Side-chain swaps in a minibinder against a bacterial MABP domain-containing protein

Target, a bacterial MABP domain-containing protein (possibly a single domain of it): MPNSKLAITNFTIQSIGSAGPQYEHGWEFFPTDLNATVRGNYIYCGFQQGTTDPVTEVNFIAYDGAQSAPIPGWEWSPEDLNKGAKGQYIYMYWRRGNGHKPITSMTFLVTSSSTPPQISGYTQVGCDLNKGAGGEYIWAYYSNTAQPFAFKKELFERA

Starting minibinder, 65 residues: MEHLVYKKDGVTFEIIEVEDEGKKYFHVLITKPHTREVYESSLITEEEFDKNFDKYVEKALELLQ

Backbone model:
Amino acid sequence: MPNSKLAITNFTIQSIGSAGPQYEHGWEFFPTDLNATVRGNYIYCGFQQGTTDPVTEVNFIAYDGAQSAPIPGWEWSPEDLNKGAKGQYIYMYWRRGNGHKPITSMTFLVTSSSTPPQISGYTQVGCDLNKGAGGEYIWAYYSNTAQPFAFKKELFERA
Amino acid sequence: MEHLVYKKDGVTFEIIEVEDEGKKYFHVLITKPHTREVYESSLITEEEFDKNFDKYVEKALELLQ
Repeated sequence: MPNSKLAITNFTIQSIGSAGPQYEHGWEFFPTDLNATVRGNYIYCGFQQGTTDPVTEVNFIAYDGAQSAPIPGWEWSPEDLNKGAKGQYIYMYWRRGNGHKPITSMTFLVTSSSTPPQISGYTQVGCDLNKGAGGEYIWAYYSNTAQPFAFKKELFERA
Repeated sequence: MEHLVYKKDGVTFEIIEVEDEGKKYFHVLITKPHTREVYESSLITEEEFDKNFDKYVEKALELLQ
């Protein structure tokens, strides 16, 4: 068997009043404000990594009204990703197993185009995370193969 | 270069190769947790990326100190 590959094992949503993710013991955070370019809370997606019971599916769904429970069969964060902004209510959902491959990485793009760009090795998932809020578009992506901890010395070398 | 992530002492330098309408762009993220010092560049052209690469590296090195 090949060596175990690190995968994402859990998510959380941090909704705060100031820029930049705040420390939460046991959590790493993606740097993108999921409520960028609109007025409202700063929203960051946190994650955990490991080899046991990984997340295998993720989605982002917009609603006309606030939701009080997850979709049956899915875990979720109850935090509205558009919190404090105008627009639709948007929630993050995830689940495990079901014969799907572990998610190894996620990333988010802030763009001016209503068509999400393509990222090789990633799958675009869910809705525009600023849906109905009037700012730029925010697109979520996941990968089942990307390993985000590649270190390349040449990034810091000078000619 | 498709997707590069470098992480040292809490500083993350992430370069994402992005394709939009058949053209190649880069998205650059340079972050340090627990600070407000975040550099996030919109989709930048290949030319701009090549021209400014040393400046991105300098920003990341500043955060490492």

In the starting model, the binder's strands lie across a target surface that includes Pro31, Thr107, Leu109, Pro117, Ile119 and Tyr122. The binder's first strand also runs beside target residues Pro148 to Lys152, and its helix meets target Leu155 and Phe156. All structures and effects on binding described here are a prediction model's estimates, not measurements. Swaps are always in the binder, and each variant is made from and compared with the working design, the best one so far.

Leu29→Phe, in the third strand, lowers predicted affinity. Leucine rests against target Pro31, whereas with phenylalanine the binder cannot be placed reliably. The ring may be too bulky for this spot.

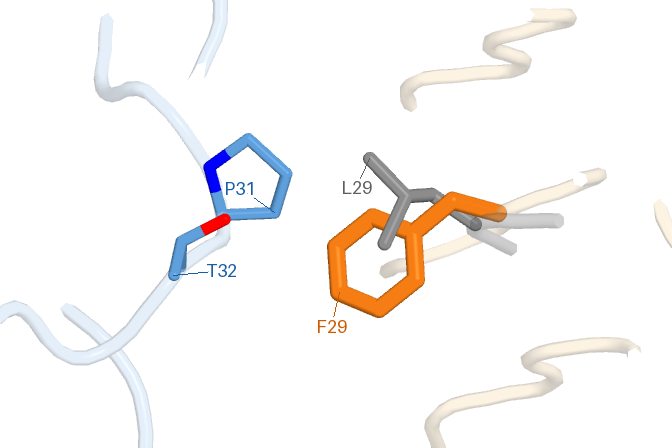
Leu29→Phe near target Pro31 and Thr32, with the old side chain in gray, the new one in orange and target residues in blue. Only one of the repeated predictions is pictured each time, with dashes for its possible hydrogen bonds; the text goes by what most predictions agree on, which may be fewer bonds.

Glu40→Ala, in the fourth strand, raises predicted affinity and enters the working design. Glutamate only grazes target Thr32 and Val110, while alanine settles against target Pro31 and Thr32. Hydrogen bonds also appear from binder His27 to the backbone of target Phe108, and from binder Arg36 to that of target Ala19 and Gly20. A small, uncharged side chain probably lets the sheet sit closer.

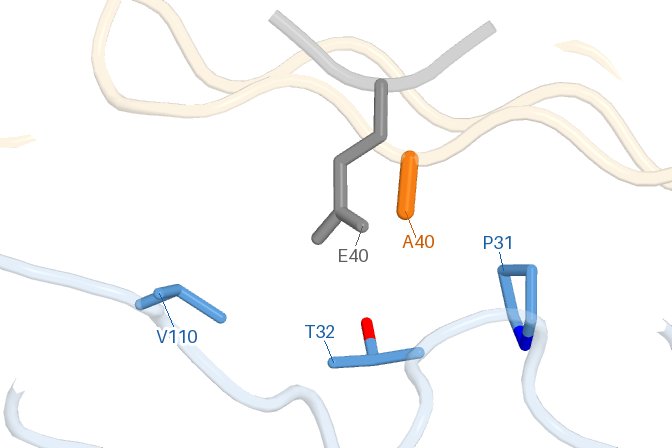
Glu40→Ala with target Pro31, Thr32 and Val110.

With Tyr6→Phe/Tyr39→Arg/Phe49→Leu, predicted affinity is far lower. Beforehand, first-strand Tyr6 lies against target Lys152, Lys153, Leu155 and Phe156, fourth-strand Tyr39 brushes target Pro31, and Phe49 in the helix has no lasting target contact. The variant has no dependable binding arrangement, and the loss cannot be assigned to one swap.

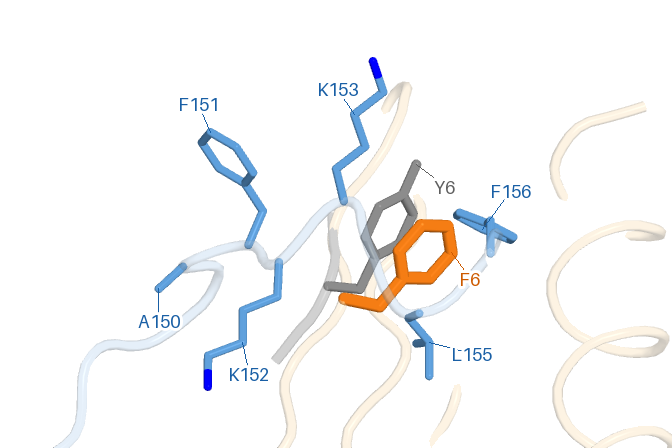
Tyr6→Phe, with the variant laid onto the earlier design's pose, near target Lys152, Lys153, Leu155 and Phe156.

Ile30→Ala, in the third strand, lowers predicted affinity sharply. The binder's placement becomes uncertain, which isoleucine's marginal contact with target Pro31 does not explain. Branched residues such as isoleucine favor strands, so this one may support the binder's own fold.

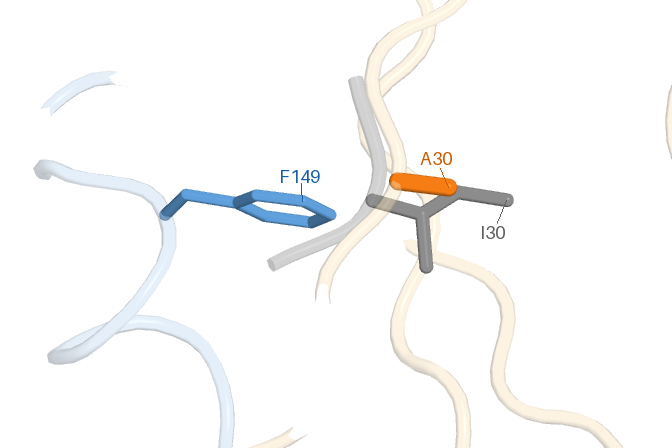
Ile30→Ala with target Phe149.

Thr31→Asn/Leu43→Tyr/Leu64→Ile gives much lower predicted affinity. In the working design, third-strand Thr31 skims target Phe29 and Pro31, loop residue Leu43 covers target Leu109 and Thr111, and helix residue Leu64 meets target Phe156. No clear docking emerges after the swaps. Disturbing either leucine could spoil hydrophobic packing, but their effects are not separated.

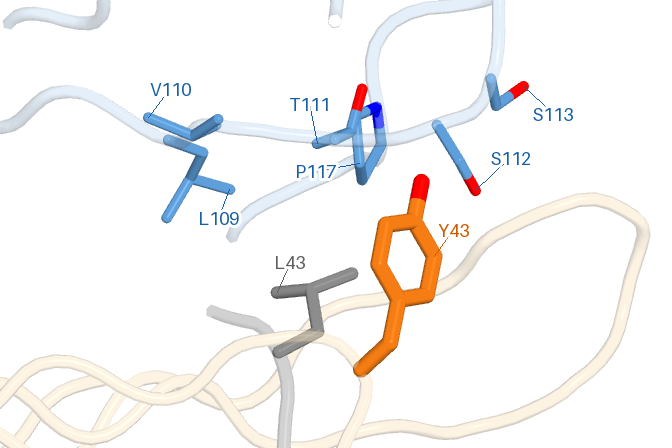
Leu43→Tyr near target Leu109, Val110, Thr111 and Pro117.

For Leu29→Glu, predicted affinity is higher, and the swap is kept. Glutamate retains the contact with target Pro31 and adds a hydrogen bond to target Thr107. Taken with the phenylalanine result, this suggests that the position suits a slim, flexible chain whose polar tip can reach the threonine hydroxyl.

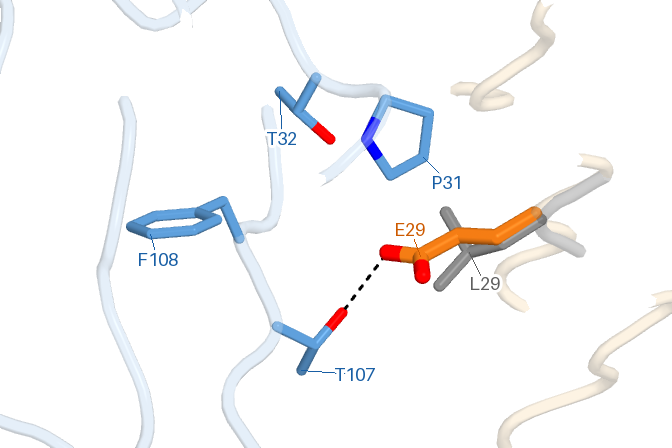
Leu29→Glu with target Pro31, Thr32, Thr107 and Phe108.

Asp20→Trp, in the second strand, yields lower predicted affinity. Tryptophan keeps aspartate's contact with target Pro117 and both touches and hydrogen-bonds to target Ser113. These added contacts do not explain the decline, although a large ring left partly exposed could be costly.

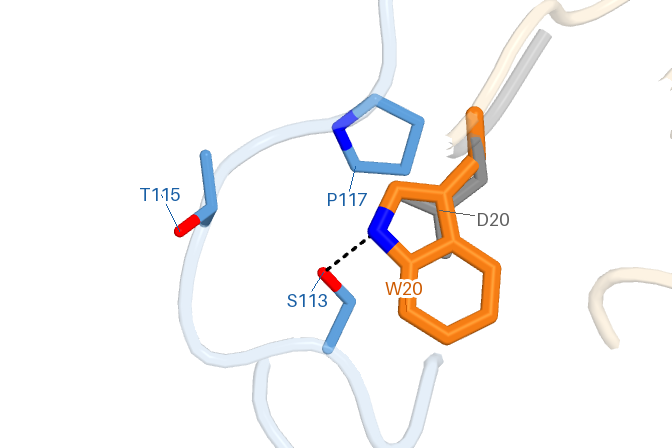
Asp20→Trp beside target Ser113, Thr115 and Pro117.

Glu21→His, in the adjoining loop, leaves predicted affinity about the same and is not adopted. Glutamate just reaches target Ser113, and histidine makes similarly faint contact with target Ser113 and Thr115. The position seems peripheral to the interface.

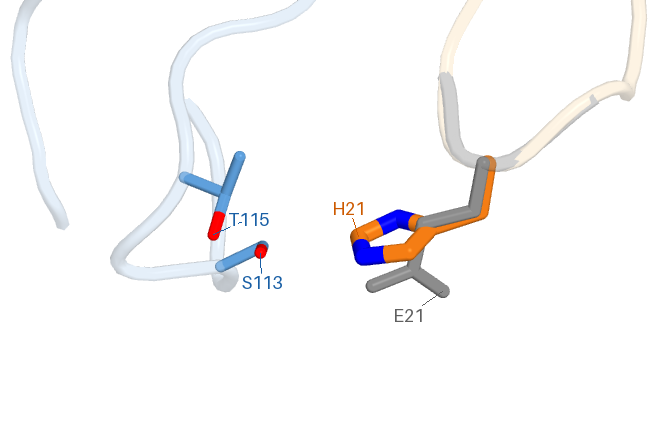
Glu21→His beside target Ser113 and Thr115.

Tyr6→Phe/His27→Asn makes predicted affinity far lower. In the third strand, asparagine still touches target Leu109 but lacks histidine's hydrogen bond to the backbone of target Phe108. Binder residue 6, by now lying against target Phe151, moves to target Lys152, Leu155 and Phe156. The binder shifts, bringing its Lys8 onto target Phe156 while its Ala40 and Leu43 leave target Thr32 and Leu109, respectively. The lost bond is a plausible cause, but Tyr6→Phe has now accompanied two large losses and may contribute.

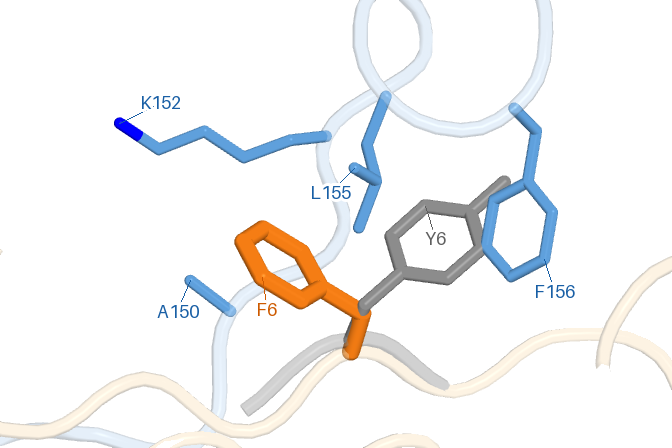
Tyr6→Phe, with the old binder laid onto the new pose, near target Ala150, Lys152, Leu155 and Phe156.

Leu4→Val/Ile16→Phe brings higher predicted affinity, and both swaps are carried forward. In the second strand, phenylalanine keeps isoleucine's contacts with target Thr107 and Ile119 and extends to target Tyr122. First-strand residue 4 trades contact with target Glu154 for light touches on target Lys152 and Leu155, and binder Ala60 gains contact with target Phe156. Packing between aromatic rings may help, though this variant cannot divide the credit.

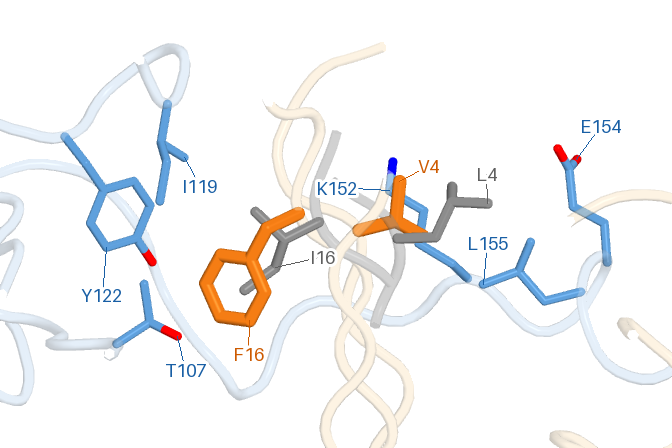
Ile16→Phe and Leu4→Val with target Thr107, Ile119, Tyr122, Lys152, Glu154 and Leu155.

After Phe53→Met, in the helix, predicted affinity is essentially unchanged, so phenylalanine stays. Methionine holds the contact with target Leu155 but not with target Arg158, and binder Leu61 parts from target Phe156. Either hydrophobic side chain appears adequate here.

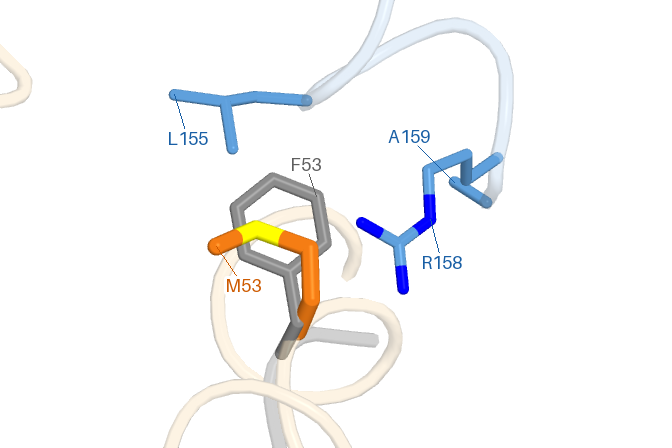
Phe53→Met near target Leu155, Arg158 and Ala159.

Glu14→Trp/Ala60→Ser lowers predicted affinity greatly. Second-strand Glu14 only skirts target Ser105 and Pro148, whereas tryptophan presses on target Pro148 and Phe149. In the helix, serine loses alanine's contact with target Phe156. The binder moves: its His3 replaces its Val5 against target Pro148, its Phe13 leaves target Phe156, and its Arg36 loses a hydrogen bond to the backbone of target Ser18. Crowding by tryptophan, a hydroxyl in a hydrophobic patch, or both could be responsible.

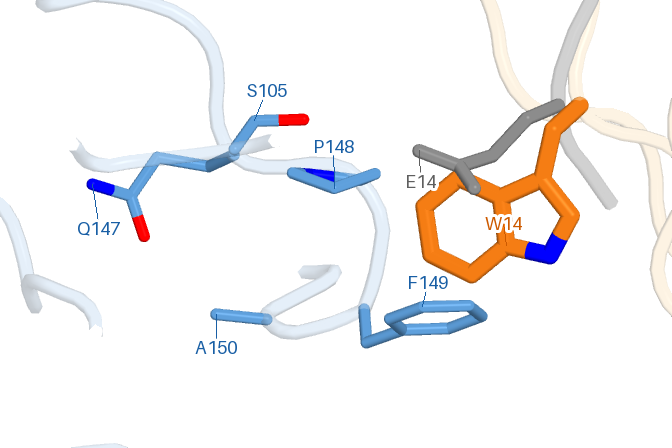
Glu14→Trp near target Ser105, Pro148 and Phe149.

With Glu17→Gln/Tyr39→His, in the second and fourth strands, predicted affinity is lower. Old and new side chains make the same glancing contacts, residue 17 with target Gln118, Ile119 and Ser120, and residue 39 with target Pro31. The contacts offer no explanation.

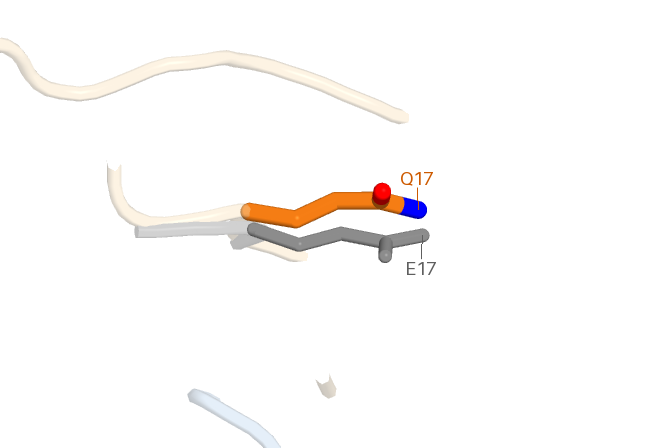
Glu17→Gln, with no target residue close enough to be drawn.

Phe16→Leu results in lower predicted affinity. Leucine reaches target Thr107 and Tyr122 but no longer target Ile119. Binder Ser42 gains contact with target Leu109 and a hydrogen bond to the backbone of target Val110. However, binder His3 loses its hydrogen bond to target Tyr122, and binder Tyr6 and Ala40 leave target Phe151 and Thr32, respectively. This single swap supports a preference for the aromatic ring at position 16.

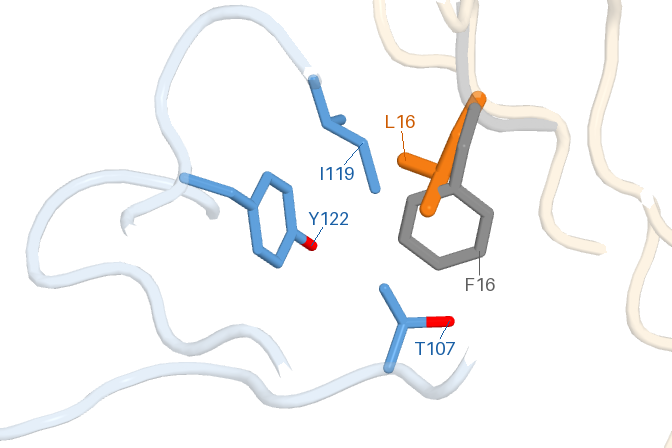
Phe16→Leu with target Thr107, Ile119 and Tyr122.

Glu2→Ser/Ser42→Lys/Asp50→Asn has higher predicted affinity and becomes the working design. None of the old residues engages the target consistently. Near the binder's N-terminus, Ser2 now lies against target Ser120 and hydrogen-bonds to its backbone, while loop residue Lys42 forms a salt bridge with target Glu136. Asn50, in the helix, still has no stable target partner. Either new polar link could underlie the gain.

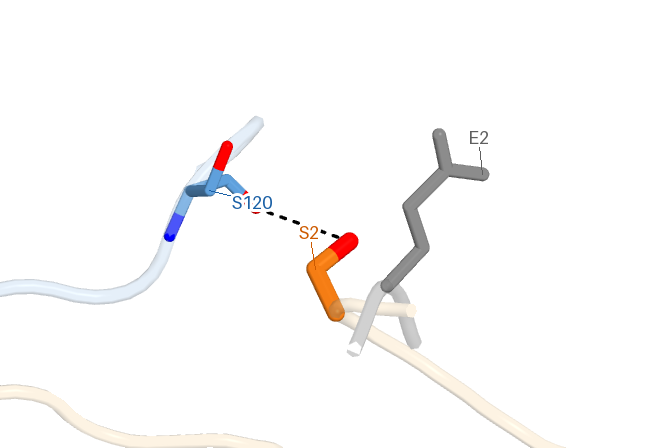
Glu2→Ser beside target Ser120.

Lys42→Ala leaves predicted affinity far lower. The salt bridge to target Glu136 disappears, the binder shifts, and its Arg36 loses hydrogen bonds to the backbone of target Ser18, Ala19 and Gly20. The lysine seems to anchor the binder in a position that serves other contacts too.

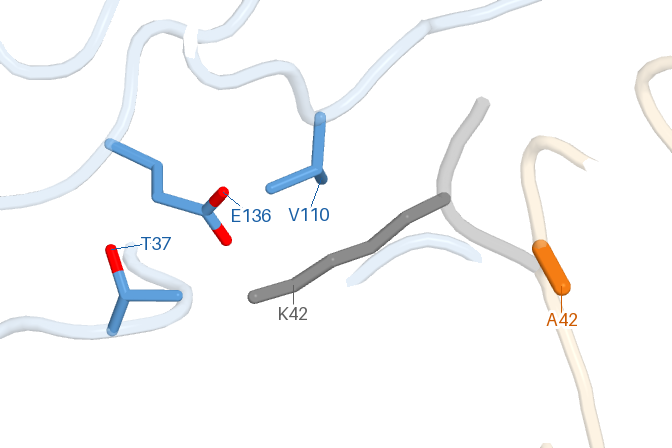
Lys42→Ala with target Thr37, Val110 and Glu136.

For Lys7→Leu, in the first strand, predicted affinity is lower. Lysine lightly touches target Pro148, whereas leucine sits against target Phe156. Binder Val4 gains contact with target Pro148, but binder Val57 and Leu61 lose target Leu155 and Ala159, respectively. The new hydrophobic contact may come at the expense of the binder helix's packing.

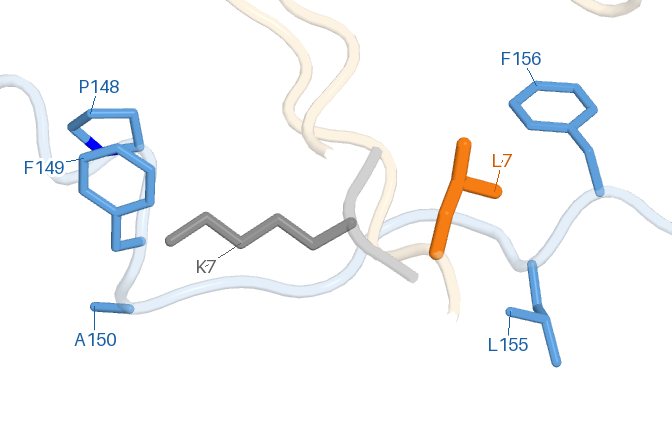
Lys7→Leu near target Pro148, Leu155 and Phe156.

The best design overall carries Glu2→Ser/Leu4→Val/Ile16→Phe/Leu29→Glu/Glu40→Ala/Ser42→Lys/Asp50→Asn. Its predicted affinity is far higher than the starting design's, and its interface is modelled with confidence.

Final sequence: MSHVVYKKDGVTFEIFEVEDEGKKYFHVEITKPHTREVYASKLITEEEFNKNFDKYVEKALELLQ

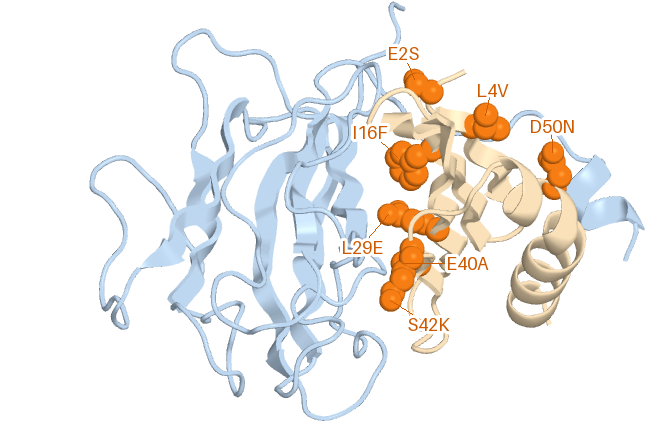
The whole final complex, with the target in pale blue, the binder in pale orange and side chains that differ from the start as orange spheres.

Against this target, the predictions favor a closely fitting sheet secured by polar links. The binder does best with a small residue at position 40 against target Pro31 and Thr32, glutamate at 29 reaching target Thr107, an aromatic ring at 16 beside target Tyr122, and lysine at 42 pairing with target Glu136. Binder Ser2, Glu19, His27 and Arg36 hydrogen-bond to the target's backbone, although their separate contributions are untested. Hydrophobic residues complete the modelled interface, with binder Val18 and Leu43 on target Leu109, and binder Tyr6, Phe13, Val57, Ala60, Leu61 and Leu64 around target Leu155 and Phe156.

The predictions tolerate histidine at binder position 21 and methionine at 53. They disfavor bulky rings at 20 and 29, leucine at 7 and 16, and alanine at 30 and 42. They also suggest caution at 6, 27, 43, 60 and 64, where the large losses come only from combined swaps. An added contact is best judged together with what the binder gives up elsewhere.